# Interface edits in a minibinder against a Pseudomonas immunity protein

The target was an Immunity protein 30 domain-containing protein from Pseudomonas.

Target sequence: MHPSLKQALDIINIERNVAEYTQAFDAVHDVVSVFGELDLANRLFAEIPRTVPEELVAELFNLLAWQTNDNGAAMTREVETWLREQQDPRKLRIAMSLDVYPFPDAQEMHQVLSTLAVAIPEVATMCQTLMTSRKART

Starting binder sequence: MEVRLRKYLPSGWTAFLSYRNKDWFVVLRRGKKKRIIKLPSRAKEDREYARWQYERIAREYEEEGQ

The two are predicted to dock like this:
């Protein structure tokens, strides 16, 4: 794992437990500088060991999305592809833990997540929670 | 609150874009003074819109106000 990526994960893990993100912003900025923005979510997912807690990876992605030139649009499209592929539960949980809803169209999100909940029962509760949360906002 | 953006302003205010309980907020702090502005629901769907609102509000605090 690249040192800048390890450092970002370590700092985020510490700062999640205290009141203030102070070093995490610089560490995440360094990750974007080192890795660039092309295919970023896929490349980082592949490089991060599967022993790293999913919620930590999701928080890293949440912070990174605000540091890219497109405000995380490309990263969001990558995780939307993961949700359509419906293969790796780790990818699916990360995609559903981000701070914006996947898919601009709420009906498309509902259709994808409804199918996913049936296809991969171990993520069904997370799918239902996300669908319910989006409907309540409308 | 989970902070996503932070900007230190020339006025001494610090502007945060923060997420809590499925809502987005601009939080402004200067010493003991604190202002919290809840963003419209579109911010939950659109990072570009949320950033635009954050920058707009932050600009209001760039100079010492009355």
């Amino acid at each position: 794992m690249h040192p800048s990526l390890k450092q970002a994960l370590d700092i985020i893990n510490i700062e999640r437990n205290v009141a203030e993100y102070t070093q995490a912003f610089d560490a995440v900025h360094d990750v974007v500088s080192v890795f660039g923005e092309l295919d970023l979510a896929n490349r980082l997912f592949a490089e991060i060991p599967r022993t790293v807690p999913e919620e930590l990876v999701a928080e890293l992605f949440n912070l990174l999305a605000w540091q890219t030139n497109d405000n995380g649009a490309a990263m969001t499209r990558e995780v939307e592809t993961w949700l359509r592929e419906q293969q790796d539960p780790r990818k699916l949980r990360i995609a559903m833990s981000l701070d914006v809803y996947p898919f601009p169209d709420a009906q498309e999100m509902h259709q994808v997540l409804s199918t996913l909940a049936v296809a991969i029962p171990e993520v069904a509760t997370m799918c239902q929670t996300l669908m319910t949360s989006r409907k309540a906002r409308t | 609150m989970e902070v996503r953006l932070r900007k230190y302003l020339p006025s001494g205010w610090t502007a945060f874009l923060s997420y809590r309980n499925k809502d987005w907020f601009v939080v402004l702090r200067r010493g003991k003074k604190k202002r919290i502005i809840k963003l419209p629901s579109r911010a939950k769907e659109d990072r570009e819109y949320a950033r635009w609102q954050y920058e707009r509000i932050a600009r209001e605090y760039e100079e010492e106000g009355q």

All structures were predicted, and every change in binding came from a computational model's assessment of them, not from measurement.

1. The edit K44R was made in the binder's first helix, where Lys44 lay against target Arg137 despite their like charges. The mutant was level by the score with the starting design, which remained the current lead. Arg44 stayed beside Arg137 and added packing and a hydrogen bond between backbones with target Tyr101. Keeping the positive charge probably preserved any repulsion, and the added contacts brought no evident benefit.

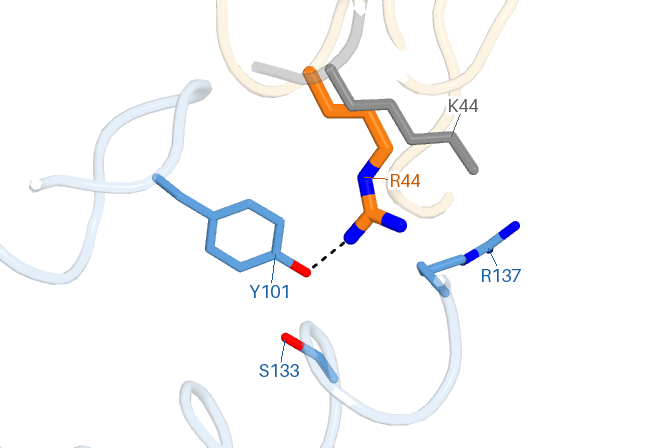
Binder edit K44R, with the old side chain in gray, the new one in orange, and target Tyr101, Ser133 and Arg137 in blue. These views use one predicted model apiece and draw its polar contacts as dashes; the discussion ignores those that don't recur across predictions.

2. L5A shortened binder Leu5, a first-strand residue that rested on target Trp66. By the score, this mutant was far inferior to the current lead. The model could not place it reliably on the target. Alanine's methyl group was probably too small to replace leucine's hydrophobic contact with the indole ring.

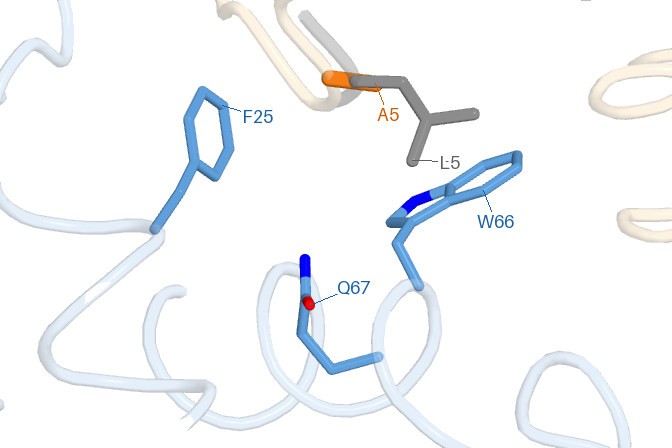
Binder edit L5A, shown with target Phe25, Trp66 and Gln67.

3. In the same strand, R6K replaced binder Arg6, which packed against target Phe25 and hydrogen-bonded to the backbone of target Tyr21. The score was essentially unchanged, and the edit was not kept. Lys6 retained the Phe25 contact without the hydrogen bond, suggesting that this bond contributed little.

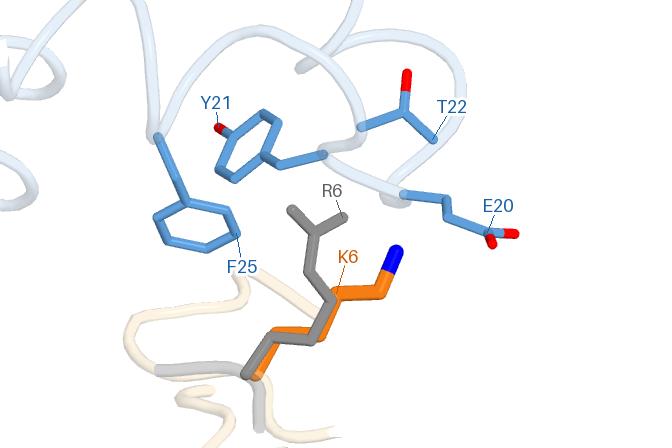
Binder edit R6K, shown with target Glu20, Tyr21, Thr22 and Phe25.

4. This mutant combined R4M in the first strand with W24L in the third. Binder Arg4 formed salt bridges with target Glu59 and Asp99 and touched target Asn62 and Trp66, while binder Trp24 lay against Trp66 and Asp99. The pair proved far inferior to the current lead by the score. No dependable bound arrangement emerged. Losing the charge between the acidic residues, losing the broad aromatic surface, or both could have been responsible.

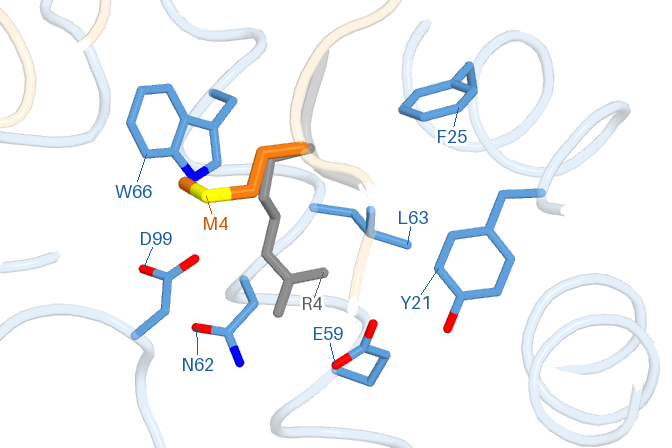
Binder edit R4M, overlaid on the earlier design's pose, with target Tyr21, Phe25, Glu59, Asn62, Leu63, Trp66 and Asp99.

5. R6M put an uncharged, flexible side chain in place of binder Arg6, which contacted target Phe25 and the backbone of target Tyr21. The result was far inferior by the score, and the current lead stood. The mutant's position on the target was uncertain, leaving no contacts to explain the decline. Loss of the hydrogen bond alone seemed an unlikely cause, since lysine had also lacked it.

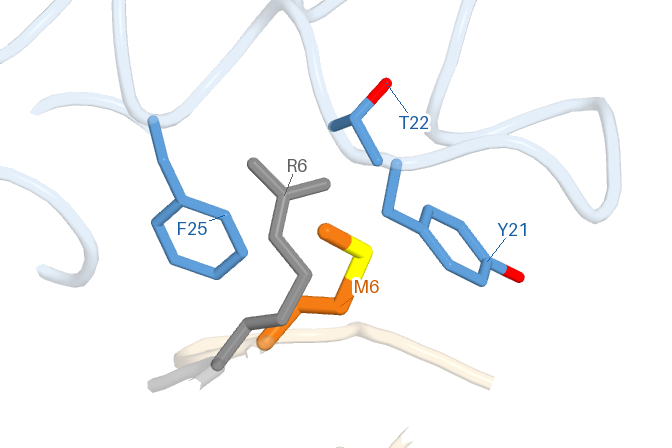
Binder edit R6M, shown with target Tyr21, Thr22 and Phe25.

6. K22R altered a binder loop in which Lys22 touched target Ser133 and hydrogen-bonded through its own backbone to target Arg137. Mutant and current lead were comparable by the score, so lysine stayed. Arg22 instead bonded to the backbone of target Leu98 and leaned on target Tyr101, apparently exchanging one set of contacts for another of similar value.

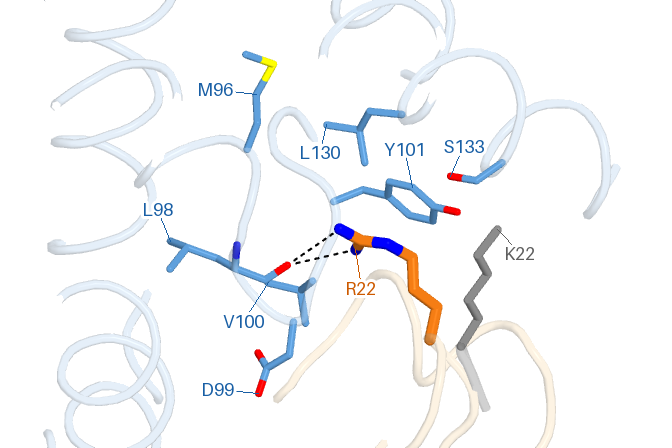
Binder edit K22R, with target residues including Leu98, Tyr101 and Ser133.

7. S41D and E48A were made together. Binder Ser41, in the first helix, had no consistent target contact, and binder Glu48, in the second, only grazed target Asn71. The mutant was superior by the score and became the current lead. Neither new residue engaged the target more closely, and binder Asp23 lost its salt bridge to target Arg137. The contacts did not explain the gain, which could not be assigned to either edit.

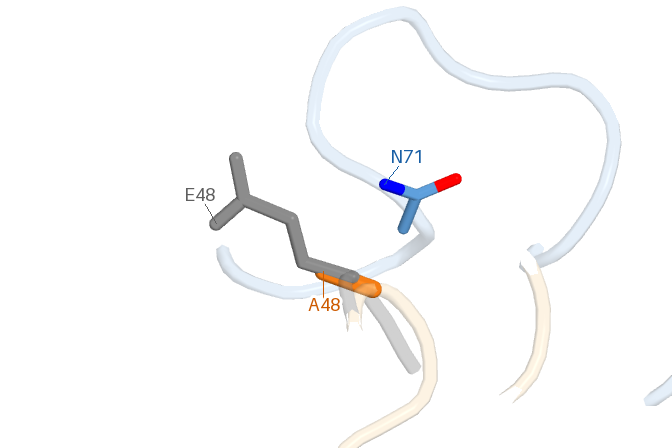
Binder edit E48A, shown with target Asn71.

8. E2K reversed the charge of binder Glu2, which sat in the first strand near the likewise negative target Glu59. By the score, the mutant was far superior, and it replaced the current lead. Lys2 formed a salt bridge with Glu59, although binder Arg47 lost its bridge to target Asp99. Turning a repulsion into an attraction was the likely source of the improvement in predicted binding.

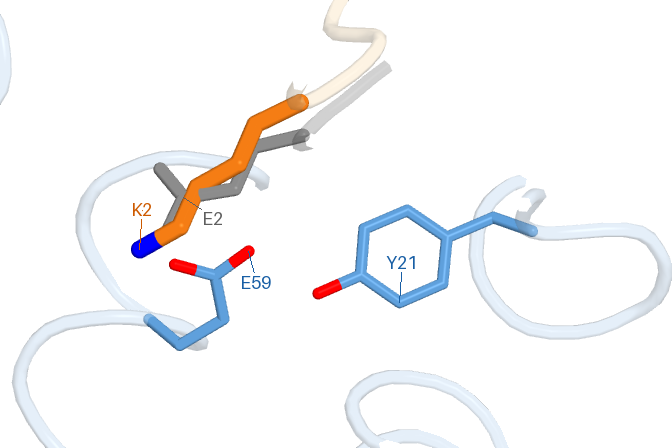
Binder edit E2K, shown with target Tyr21 and Glu59.

9. R4K changed the basic group of binder Arg4, which bridged target Glu59 and Asp99 and packed against target Asn62, Trp66 and Asp99. This mutant was far inferior to the current lead by the score. Lys4 kept the salt bridges and the Trp66 contact but lost the other packing, and binder Lys2 no longer paired with Glu59. Charge alone appeared insufficient, perhaps because arginine's longer reach and flat guanidinium group fitted the site better.

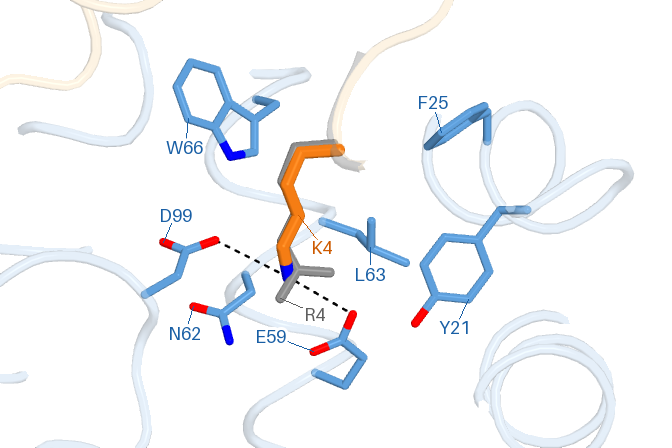
Binder edit R4K, with target residues including Glu59, Asn62, Trp66 and Asp99.

10. R47F introduced an aromatic ring into the binder's second helix. There Arg47 lay against target Ala65, Trp66, Asn71 and Val100, and hydrogen-bonded to target Thr76 and the Asn71 backbone. Compared with the current lead, the mutant was far inferior by the score. The model gave no trustworthy placement for it. A rigid phenyl ring, unable to donate hydrogen bonds, probably suited this partly polar site poorly.

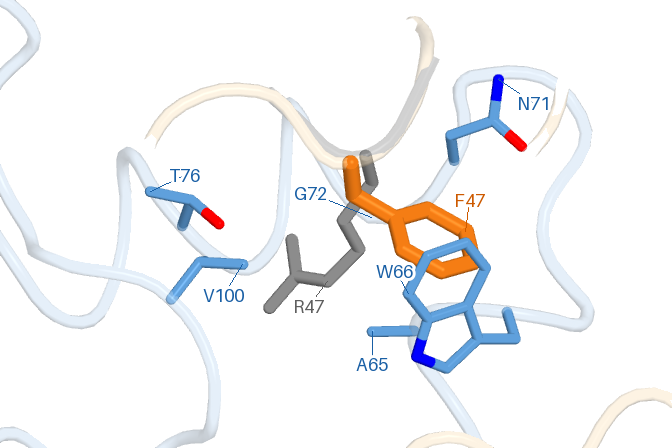
Binder edit R47F, overlaid on the earlier design's pose, with target Ala65, Trp66, Asn71, Gly72, Thr76 and Val100.

11. V3I enlarged binder Val3, a first-strand residue in contact with target Phe25. The score hardly moved, and the current lead was retained. Ile3 met the same ring, suggesting that either branched hydrophobic side chain sufficed and that the extra carbon added little.

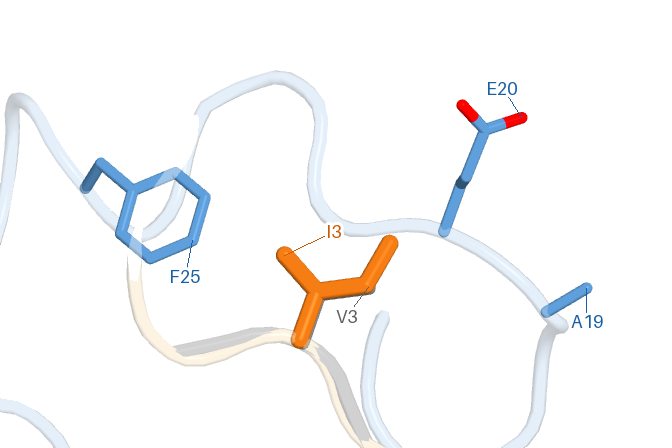
Binder edit V3I, shown with target Ala19, Glu20 and Phe25.

12. In the second strand, Y19V replaced binder Tyr19, which rested against target Asp99. Superior by the score, this mutant became the current lead. Val19 only brushed Asp99, but binder Lys22 gained packing with target Asp99 and Val100, and binder Trp24 also reached Val100. Removing the bulky ring may have let these neighbors settle closer to the target loop, and valine's preference for strands may also have helped.

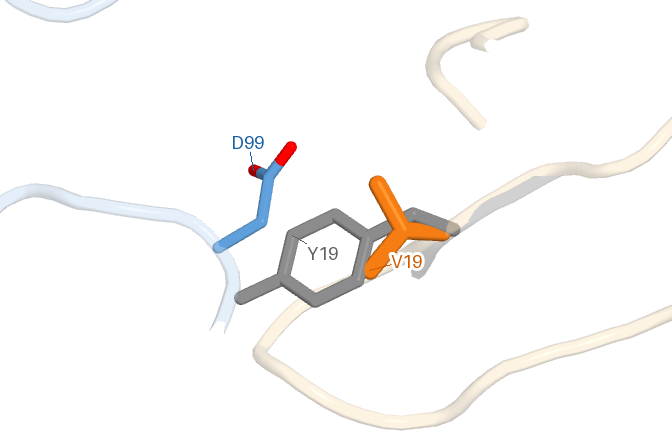
Binder edit Y19V, shown with target Asp99.

13. E45K reversed the charge of binder Glu45, a first-helix residue salt-bridged to target Arg134 and Arg137. The mutant was on a par with the current lead by the score and was not carried forward. Lys45 gave up the bridges and touched target Pro104. Those ion pairs may have offered little net benefit, as is common when water competes for charged groups.

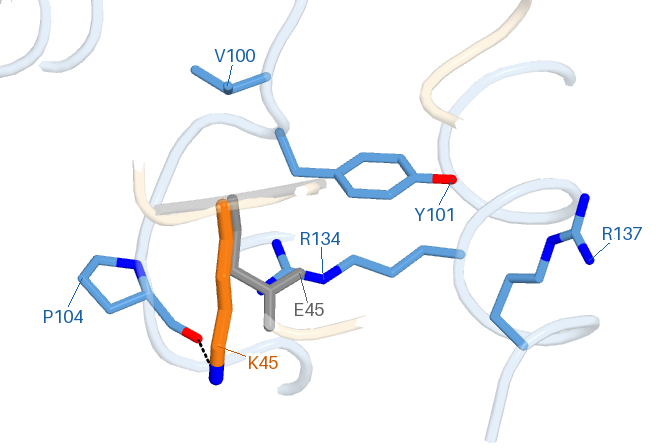
Binder edit E45K, with target residues including Pro104, Arg134 and Arg137.

14. R6P substituted proline for binder Arg6, which still contacted target Phe25 and bonded to the backbone of target Tyr21. The score showed no clear difference, and the current lead was unchanged. Pro6, like lysine earlier, kept only the Phe25 contact. Neither the hydrogen bond nor the positive charge therefore seemed necessary here, and the methionine result, obtained in an earlier background, remained unexplained.

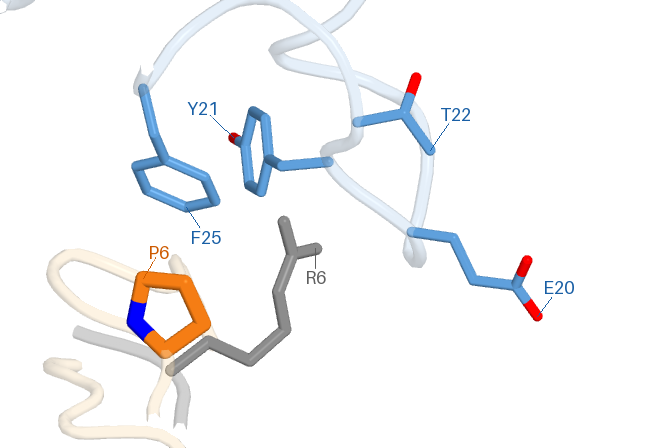
Binder edit R6P, shown with target Glu20, Tyr21, Thr22 and Phe25.

15. R47K was applied to binder Arg47, then packed against target Ala65, Trp66, Asn71 and Val100 and hydrogen-bonded to target Thr76. The mutant was inferior to the current lead by the score. Lys47 lost the Thr76 bond and the Val100 contact. Binder Trp24 also parted from Val100, and binder Lys44 lost its packing and backbone bond with target Tyr101. Together with the phenylalanine result, this suggested that a flexible cation only partly replaced arginine's reach and hydrogen bonding.

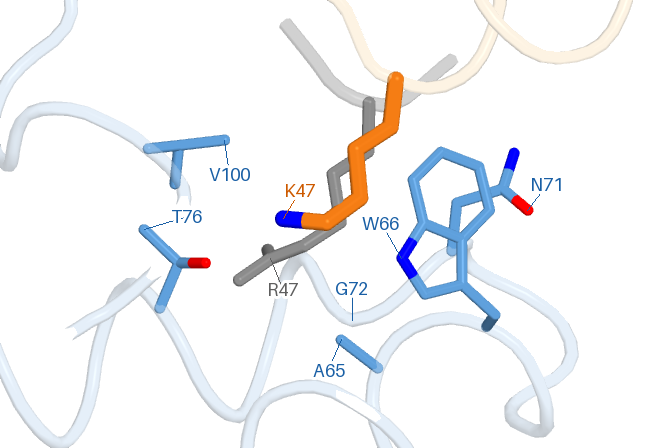
Binder edit R47K, with target residues including Trp66, Asn71, Thr76 and Val100.

16. K44V and R51Y changed the first and second helices together. Binder Lys44 packed against target Tyr101, with a hydrogen bond between their backbones. Binder Arg51 lay against target Trp66 and Asn71, bonding to Asn71 and to the Trp66 backbone. By the score, the combination was far inferior to the current lead. Val44 kept only the Tyr101 packing, and Tyr51 only the Asn71 packing. Target Arg137 formed salt bridges with binder Asp23 and Asp41 in place of binder Glu45. The lost hydrogen bonds and reduced coverage of Trp66 were plausible causes, but neither edit was tested alone.

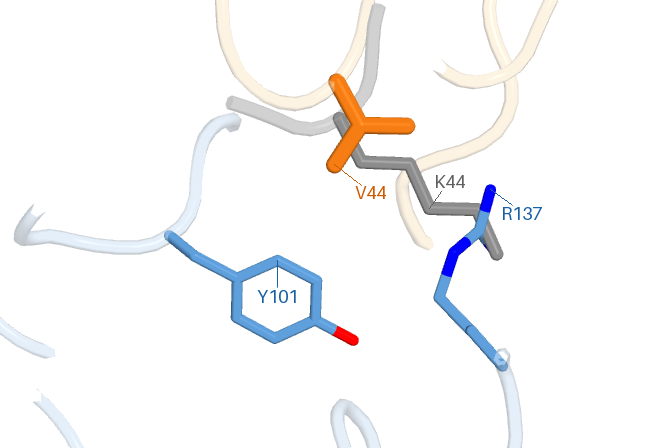
Binder edit K44V, shown with target Tyr101 and Arg137.

17. R4K was made again, now in a binder carrying Val19. Binder Arg4 bridged target Glu59 and Asp99 and lay against target Trp66. The mutant was inferior by the score, and the current lead kept its arginine. Lys4 had the same partners, so the contacts did not account for the difference. As before, the geometry of the guanidinium group may have mattered beyond its charge.

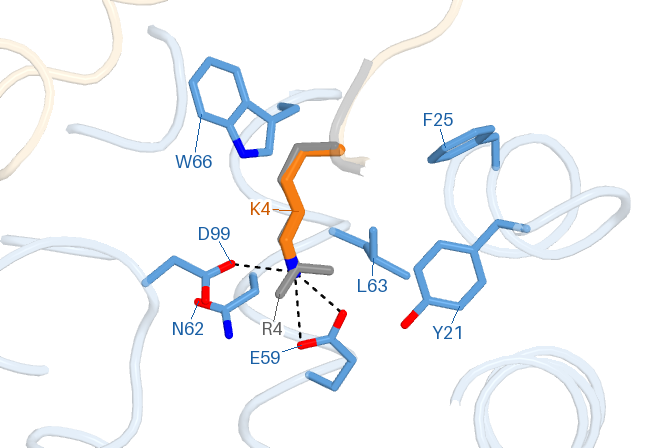
Binder edit R4K, with target residues including Glu59, Trp66 and Asp99.

The best design overall was mutant 12, which carried E2K, Y19V, S41D and E48A. It was far superior to the starting design by the score, and its interface was predicted with confidence.

Final binder sequence: MKVRLRKYLPSGWTAFLSVRNKDWFVVLRRGKKKRIIKLPDRAKEDRAYARWQYERIAREYEEEGQ

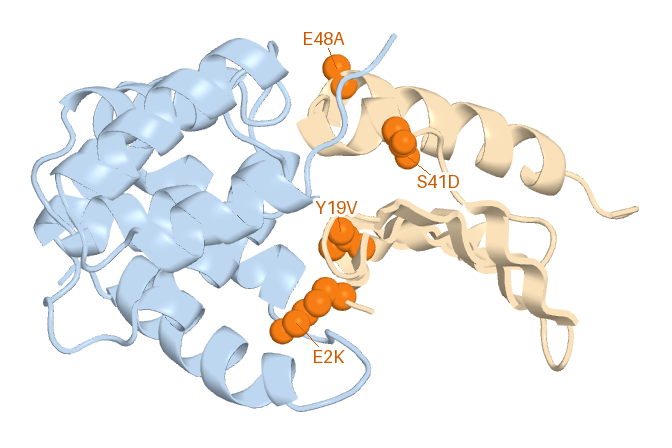
The whole final complex, with the target in pale blue, the binder in pale orange and the side chains that differ from the start as orange spheres.

The predictions favored a binder that surrounded target Trp66, using binder Arg4, Leu5, Leu17, Trp24, Arg47 and Arg51. Arginine was preferred to lysine both at binder position 4, between target Glu59 and Asp99, and at position 47, where it reached target Thr76 and Val100. Position 5 appeared to need a substantial hydrophobic side chain. Binder Trp24 and Arg51 were changed only alongside other edits, and Leu17 not at all, so their individual importance remained uncertain.

Around this center, the predictions favored lysine over glutamate at binder position 2, near target Glu59. That salt bridge was not among the final contacts, so relief of repulsion may have been the more lasting benefit. Valine was preferred to tyrosine at binder position 19, beside target Asp99. Target Phe25 accepted valine or isoleucine from binder position 3, and arginine, lysine or proline from position 6. Single edits at binder positions 22, 44 and 45 rearranged contacts to little effect, while Asp41 and Ala48 were favored as a pair for no evident reason. In the binder, the predictions argued against an acid at position 2, alanine at 5, methionine at 6, and every tested replacement of Arg4 or Arg47, even those that preserved the charge.